Tuning a nanobody against an S4 domain protein

The target is an RNA-binding S4 domain-containing protein from Actinomycetes: MTGRCAAAGQDGPVDEIAVDERGIRLGQLLKVWGAVDTGGEVKALLEAGEVQVNGRPARGRGAQLRVGDVVAHGGRRVRLVAAPG

The starting nanobody, numbered sequentially along its chain, is: QVQLVESGGGLVQAGGTLKLSCAASGSISRLKEMAWYRQAPGKQRELVASITNSGGTNYADSVKGRFTISKDNAENTLYLRMNSLKPEDTAVYYCKARRKIFFISTWYWGQGTQVTVSS

Folding the sequences together gives this model.
């Protein structure tokens, strides 16, 4: 019945970023993941509506993310995973 | 950011040989490890082989003696030479790279290349 989430090219593996139990803020994630080079670029990227968190448009650079969250941008996705102890 | 592009997959008869390539680009100077994984339909993705910056290699038991992982540091390209292919090797093969920055590990994946081994 529904094929909305099955867009072509989304079956492959998802990038991963290791965080501790405190997580990471979206702005820092975008820089570490390499979606942007500078903090100024973060604001512009978010205002364009091109970043999703868990399938919904991102709220802002200060959004707190934790293990299990998924961020999407530019046809790529990254999942937050637990850092090894 | 690290971009990984696999190539070299295809259809081959059992007993055949195939060589996969994975070209790495972007912020590749901090890569610590690269690997090949594979995923057959209905199965979990499994490690096939890995190689570290120092050249240390590791192989899954199911491919030892048949597959060889190597890396061309000048071209930043990872290879997997697959000999004596079996139908059980049929899978999508993925390139994976681990990068470490700001004490944070990030793993990047390629889009995959299909390998099909017919009887």
């Amino acid at each position: 019945m529904t094929g909305r989430c099955a867009a072509a090219g989304q079956d492959g593996p998802v990038d991963e970023i290791a965080v501790d139990e405190r997580g990471i803020r979206l702005g820092q994630l975008l820089k570490v993941w390499g979606a942007v080079d500078t903090g100024g670029e973060v604001k512009a990227l978010l205002e364009a509506g091109e970043v999703q968190v868990n399938g919904r448009p991102a709220r802002g650079r200060g959004a707190q993310l934790r293990v299990g969250d998924v961020v999407a941008h530019g046809g790529r996705r990254v999942r937050l995973v637990a850092a090894p102890g | 950011q690290v971009q990984l592009v696999e190539s070299g997959g295809g259809l081959v008869q059992a007993g055949g040989t195939l060589k996969l390539s994975c070209a790495a680009s972007g912020s590749i100077s901090r890569l610590k490890e690269m690997a090949w994984y594979r995923q057959a339909p209905g199965k979990q993705r499994e490690l096939v082989a890995s190689i570290t910056n120092s050249g240390g290699t590791n192989y899954a038991d199911s491919v030892k003696g048949r597959f060889t992982i190597s890396k061309d540091n000048a071209e930043n390209t990872l290879y997997l030479r697959m000999n004596s292919l079996k139908p059980e090797d049929t899978a999508v093969y993925y390139c994976k790279a681990r990068r470490k920055i700001f004490f944070i590990s990030t793993w990047y994946w390629g889009q995959g290349t299909q390998v099909t081994v017919s009887s």

All structures and effects of swaps are computed predictions, not measurements.

Problem: The binder's CDR3 loop takes R99T, I101L and I104N. R99 and I101 graze target V32, while I104 rests on target I17 and V32. Is this a gain, a loss or neutral for predicted binding?

Solution: A large loss, with no reliable bound arrangement. Polar asparagine may suit that greasy patch poorly, but the swaps cannot be judged separately.

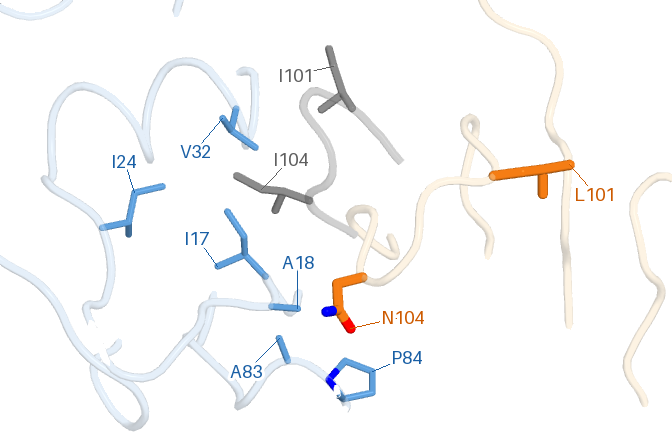
I101L and I104N are overlaid on the earlier pose near target I17 and V32, with old side chains gray, new ones orange and target residues blue. These views use one predicted model apiece and draw its polar contacts as dashes; the text counts only contacts that most of the models share.

Problem: In CDR3, Y108 lies against target D15 and W33 and hydrogen bonds to the W33 backbone. Does Y108R reduce predicted binding?

Solution: Yes, sharply, and the binder's placement becomes uncertain. Arginine can donate hydrogen bonds, but probably cannot reproduce the fit of a flat ring tipped with a hydroxyl.

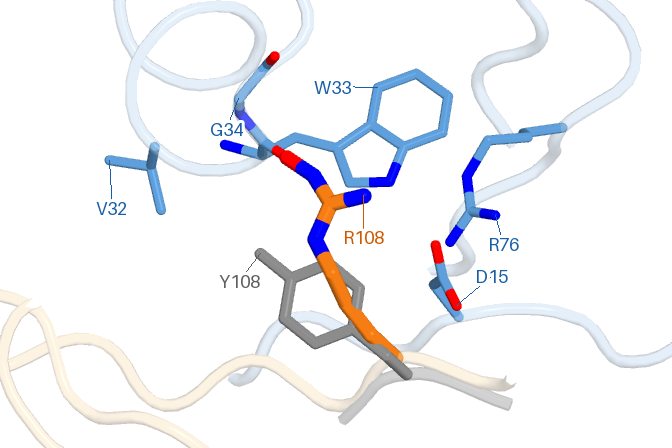
Y108R is shown with target D15 and W33.

Problem: CDR3 residues R99, I101 and F102 brush target V32, and F102 also brushes target Q28. Are R99Y, I101T and F102S together predicted to improve on the current lead?

Solution: No, they are a long step backward, and no dependable complex emerges. Making 101 and 102 smaller and more polar may remove useful hydrophobic cover, though R99Y could also contribute.

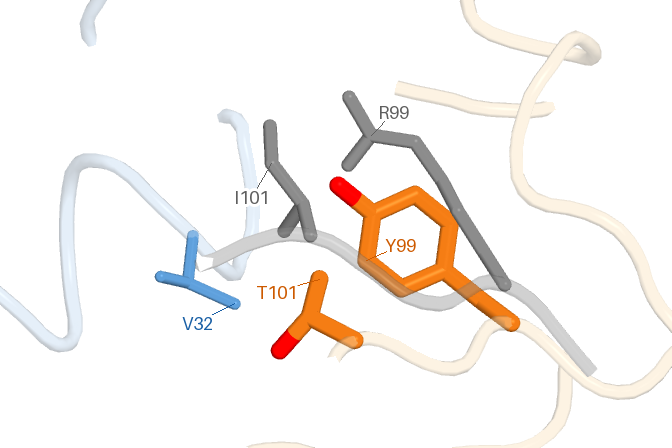
R99Y and I101T appear beside target V32.

Problem: K96, at the base of CDR3, has no consistent contact with the target. Is the modelled interaction likely to be reinforced by K96H?

Solution: No, likely undermined. Histidine finds no lasting partner either, so the contacts do not explain the decline.

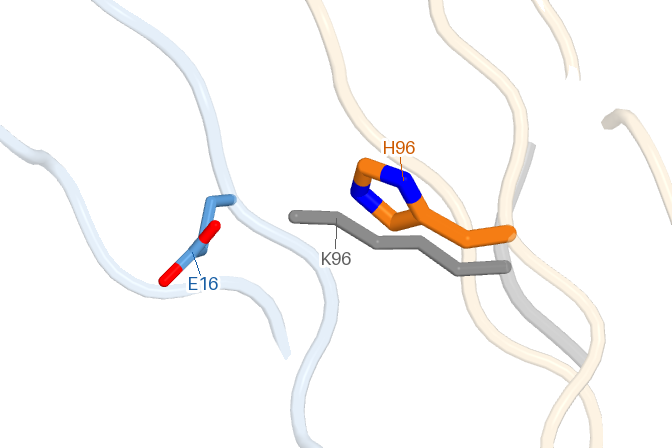
K96H is drawn with target E16.

Problem: T106 in CDR3 lightly touches target E16, I17, V32 and W33. How would you describe the impact of T106H on predicted binding?

Solution: Strongly negative, most likely. The binder has no clear docking position, perhaps because a histidine ring is too bulky for the space between those residues.

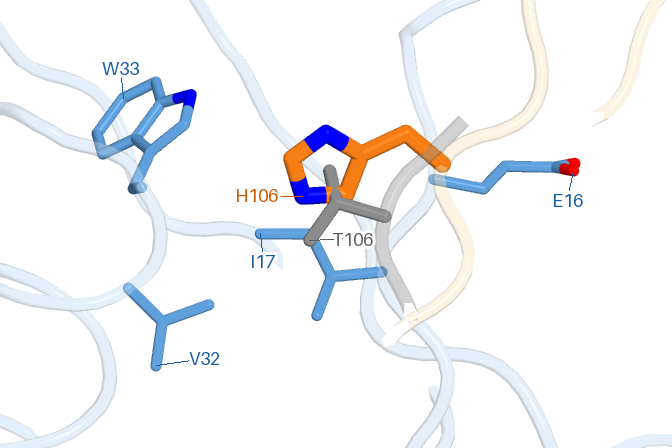
T106H is shown among target E16, I17, V32 and W33.

Problem: This trial combines K96S, F102Y and T106A. Binder K96 has no regular partner, F102 skims target Q28 and V32, and T106 skims target E16, I17, V32 and W33. Does the set improve predicted binding, or is it a liability?

Solution: It's a liability. A106 settles against target I17, binder I104 reaches target I24, and binder Q1 hydrogen bonds to the backbone of target H73, while S96 and Y102 hold no steady contact. New contacts do not guarantee a better design, and the responsible swap is unclear.

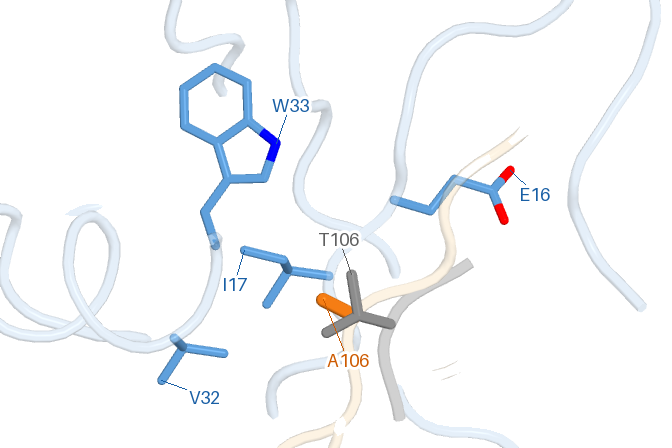
T106A appears with target E16, I17, V32 and W33.

Problem: Binder I104 covers target I17 and V32, S105 pairs backbones with target A18, and Y108 engages target D15 and W33. Would you label I104T, S105I and Y108D together a predicted gain, loss or neutral?

Solution: A large loss, leaving no trustworthy pose. Aspartate removes the ring and may repel target D15, though the other swaps could share the blame.

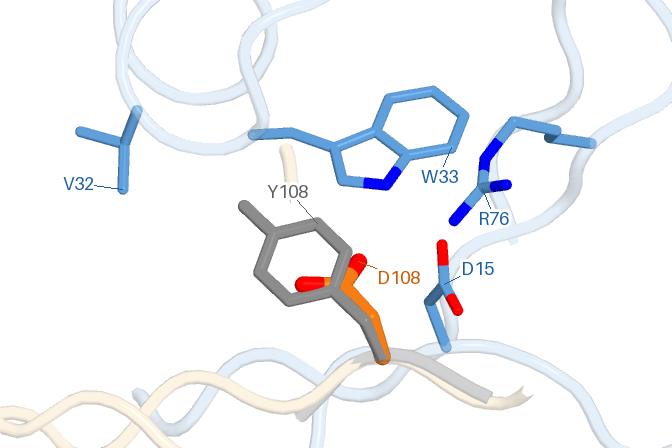
Y108D is overlaid on the earlier pose near target D15 and W33.

Problem: W107 in CDR3 makes a backbone hydrogen bond with target E16 and leans on E16 and A18, both in a strand. Does W107K reduce predicted binding?

Solution: Yes, it reduces it, and the pose becomes uncertain. Lysine might seem a natural partner for glutamate, but the strand here appears to favor a broad ring over a flexible, charged chain.

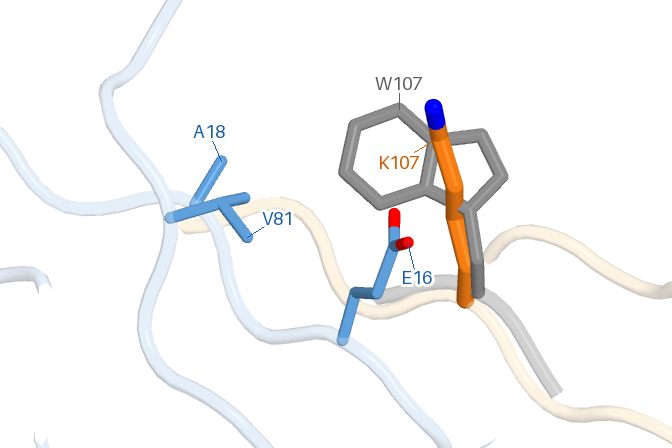
W107K is shown beside target E16 and A18.

Problem: The same tryptophan, lying over target E16 and A18, now undergoes W107F. Is this predicted to improve on the current lead?

Solution: Yes, an improvement, and W107F is carried forward. F107 keeps the backbone bond and the packing with target E16, and binder T106 now presses on target W33. The smaller ring no longer covers A18 but may let the loop seat better.

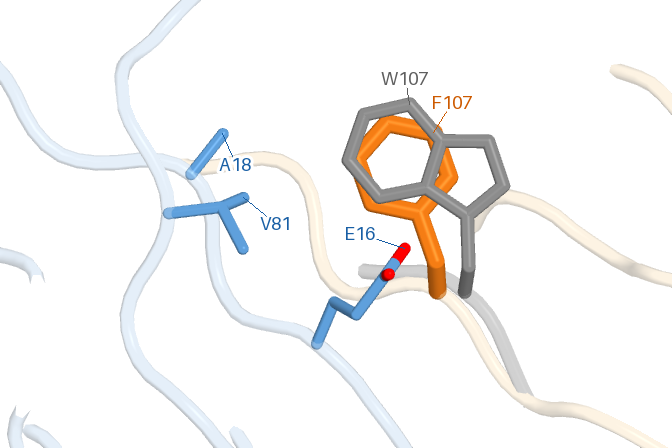
W107F is shown beside target E16 and A18.

Problem: In the current lead, I104 rests on target V32, S105 bonds to the backbone of target A18, and F107 bonds to and lies against target E16. Are I104V, S105R and F107I likely to reinforce the modelled interaction?

Solution: No, they likely undermine it severely, and no firm pose remains. A shorter side chain at 104 and the missing ring at 107 may both loosen the packing, but this trial isolates neither.

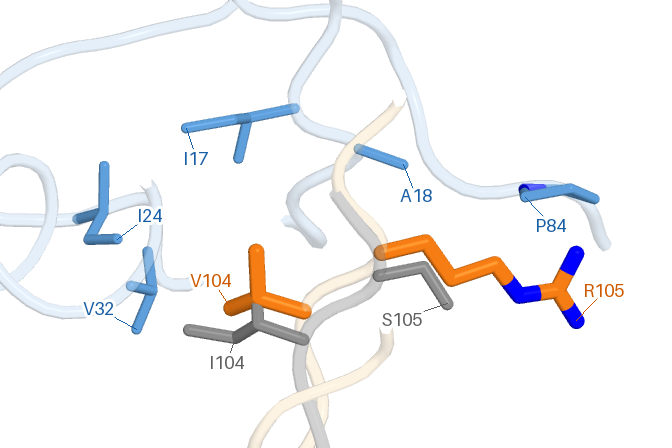
I104V and S105R appear with target I17, A18 and V32.

Problem: Binder F107 meets target E16 through both packing and a backbone bond. What is the expected impact on binding of F107I alone?

Solution: Strongly negative, most likely. I107 retains both interactions, but binder T106 loses its packing against target W33. Isoleucine branches close to the backbone and may shift its neighbor, so being hydrophobic does not seem enough here.

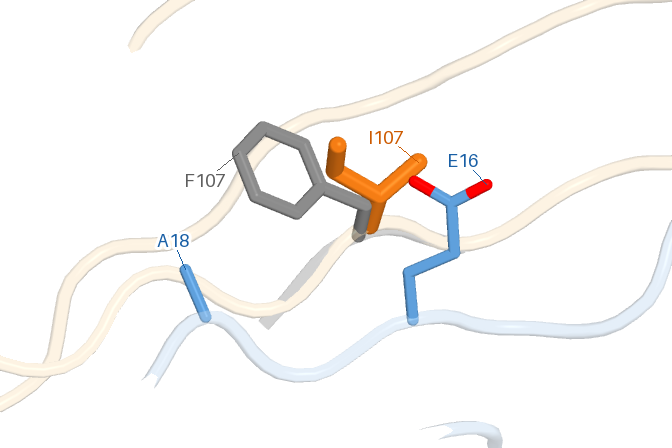
F107I is drawn with target E16 and A18.

Problem: S27 in CDR1 has no stable target contact, while binder F102 now sits on target V32 and F107 on target E16. Does combining S27N, F102M and F107Y improve predicted binding, or is it a liability?

Solution: It improves predicted binding, and all three swaps join the current lead. N27 grazes target G34, M102 grazes target Q28 and V32, and Y107 preserves the bond and packing with E16. Tyrosine fits the apparent preference for a single aromatic ring, but these modest contact changes do not reveal which swap helps.

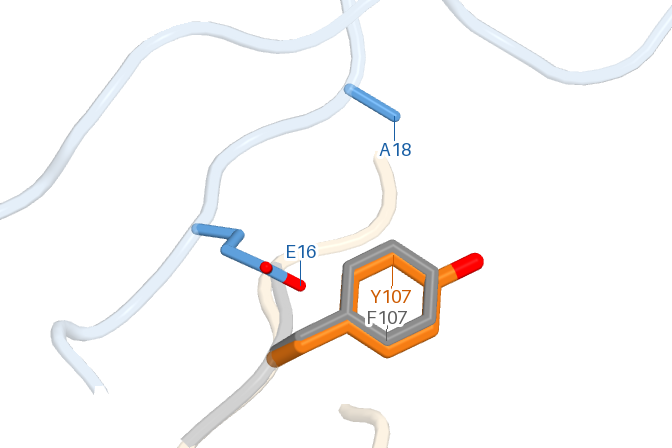
F107Y is drawn with target E16 and A18.

Problem: Binder I104 contacts target V32, Y107 contacts target E16, and Y108 contacts target D15 and W33. Is the variant with I104S, Y107F and Y108M a predicted gain, loss or neutral?

Solution: A large loss, without a credible bound pose. Phenylalanine has already served well at 107, so suspicion falls on losing the hydrophobic side chain at 104, the tyrosine at 108, or both.

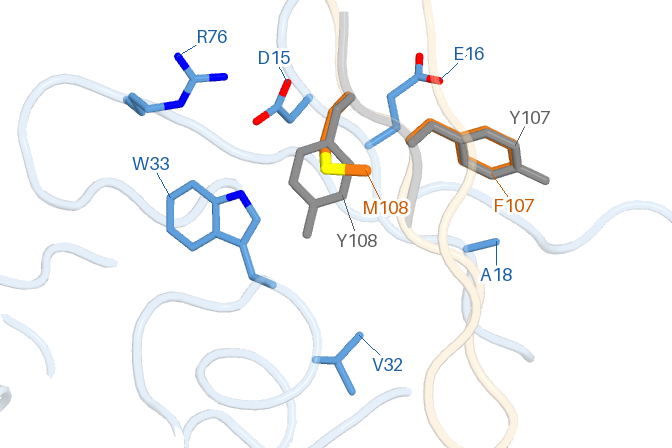
Y107F and Y108M appear with target D15, E16 and W33.

Problem: In the current lead, K96 just reaches target E16, I101 just reaches target V32, and S105 pairs backbones with target A18. Do K96L, I101K and S105R reduce predicted binding?

Solution: Yes, greatly. R105 keeps the backbone bond, L96 has no steady partner, and K101 brushes target K31 and V32. Bringing two lysines together may cause repulsion, although none of these swaps is tested alone.

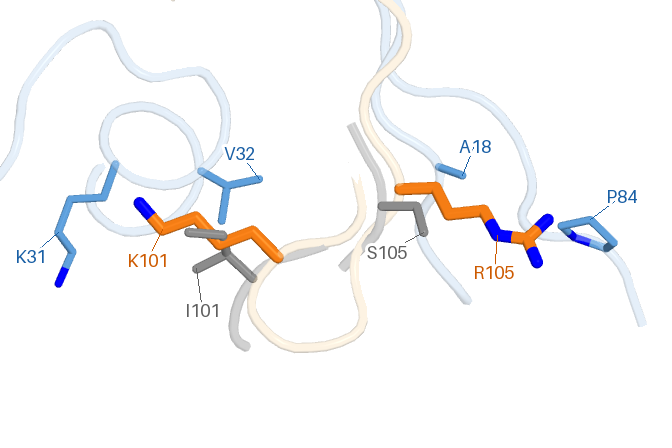
S105R and I101K are shown with target A18, K31 and V32.

Problem: Binder K96 skims target E16, T106 leans on target W33, and Y108 holds target D15 and W33. Are K96R, T106R and Y108V predicted to improve on the current lead?

Solution: No, they are a major step backward, and the binder cannot be placed reliably. Arginine may crowd position 106, as histidine seems to, while valine at 108 offers neither ring nor hydroxyl.

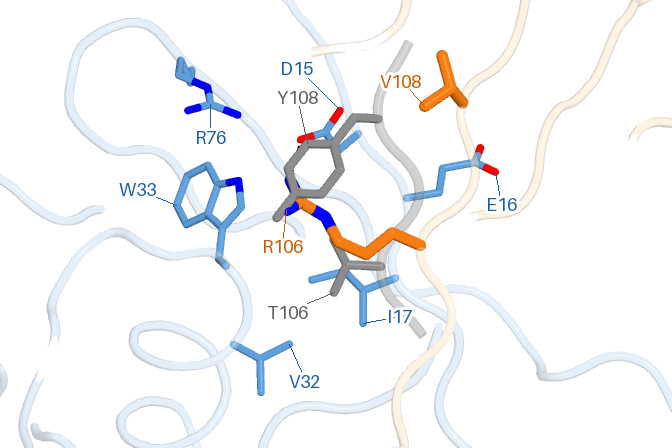
T106R and Y108V appear with target D15, I17, V32 and W33.

Problem: Binder S105 and Y107 pair backbones with target A18 and E16, and Y108 hydrogen bonds to the backbone of target W33. Is the modelled interaction likely to be reinforced by S105G, Y107F and Y108F?

Solution: No, likely much undermined. The backbone pairing survives and both rings still pack, but F108 lacks the bond to W33. The missing hydroxyl is a plausible cause, as is extra flexibility from glycine.

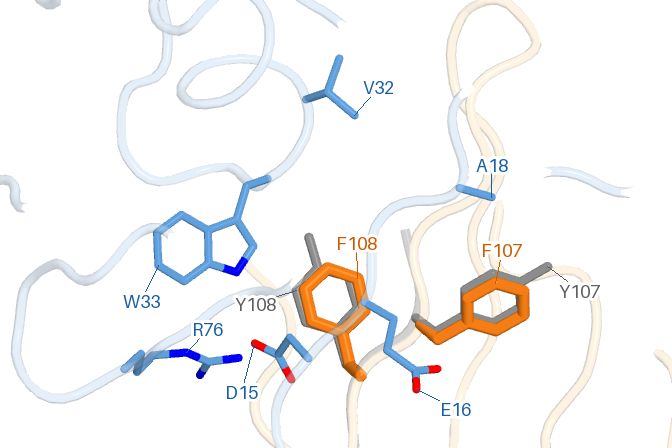
Y108F and Y107F are shown with target D15, E16 and W33.

Problem: Binder I101 grazes target V32, I104 rests on it, and T106 rests on target W33. How would you describe the impact of I101V, I104L and T106V on predicted binding?

Solution: Positive, most likely, and all three are kept. V101 and L104 pack against target V32, and V106 against I17 and V32, although binder R99 loses a hydrogen bond to the V32 backbone. Valine resembles threonine with a methyl replacing the hydroxyl, which may suit this nonpolar patch, but the credit belongs to the set.

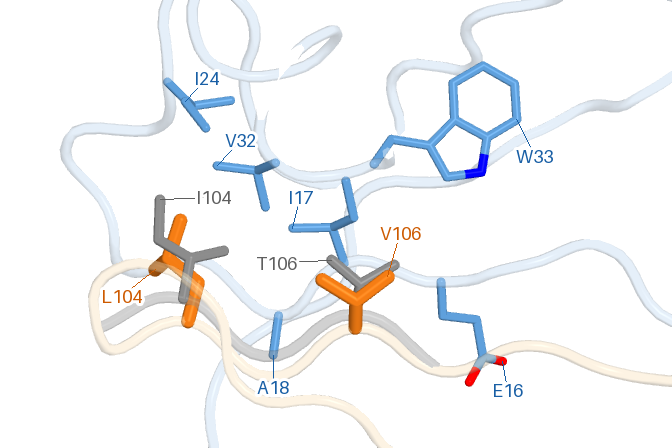
T106V and I104L appear with target I17, V32 and W33.

The best design overall carries S27N, I101V, F102M, I104L, T106V and W107Y. It has a confidently modelled interface and is predicted to bind far better than the start: QVQLVESGGGLVQAGGTLKLSCAASGNISRLKEMAWYRQAPGKQRELVASITNSGGTNYADSVKGRFTISKDNAENTLYLRMNSLKPEDTAVYYCKARRKVMFLSVYYWGQGTQVTVSS

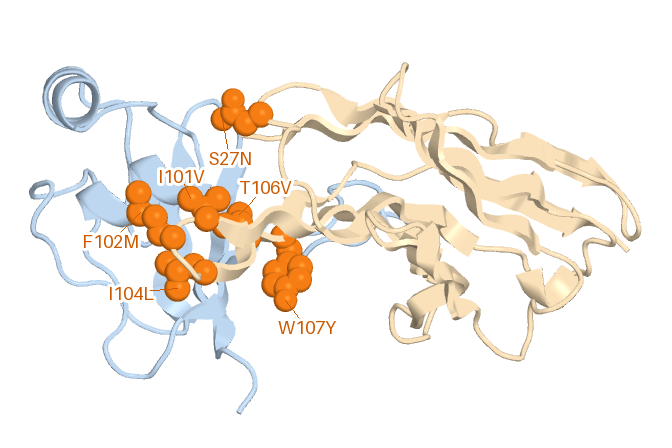
The final complex shows the target in pale blue and the binder in pale orange, with side chains that differ from the start as orange spheres.

The predictions favor a binder whose CDR3 runs along the target's strand, with positions 105 and 107 pairing backbones with target A18 and E16. At 107 they prefer phenylalanine or tyrosine over tryptophan, isoleucine or lysine. At 108 they favor tyrosine, which packs against target D15 and W33 and bonds to the W33 backbone. Serine stays at 105, though its replacements are tried only in combination.

Around target V32 and I17, the favored set is hydrophobic: valine at 101, methionine at 102, leucine at 104 and a compact valine at 106. The unchanged framework adds support, with binder R45, Y94 and W109 against target P13, and binder Q1 against target W33, G34, A35 and R76.

The predictions argue against bulk at 106, against replacing binder Y108 or K96 and, on the weaker evidence of combined swaps, against polar or charged side chains at 101 and 104.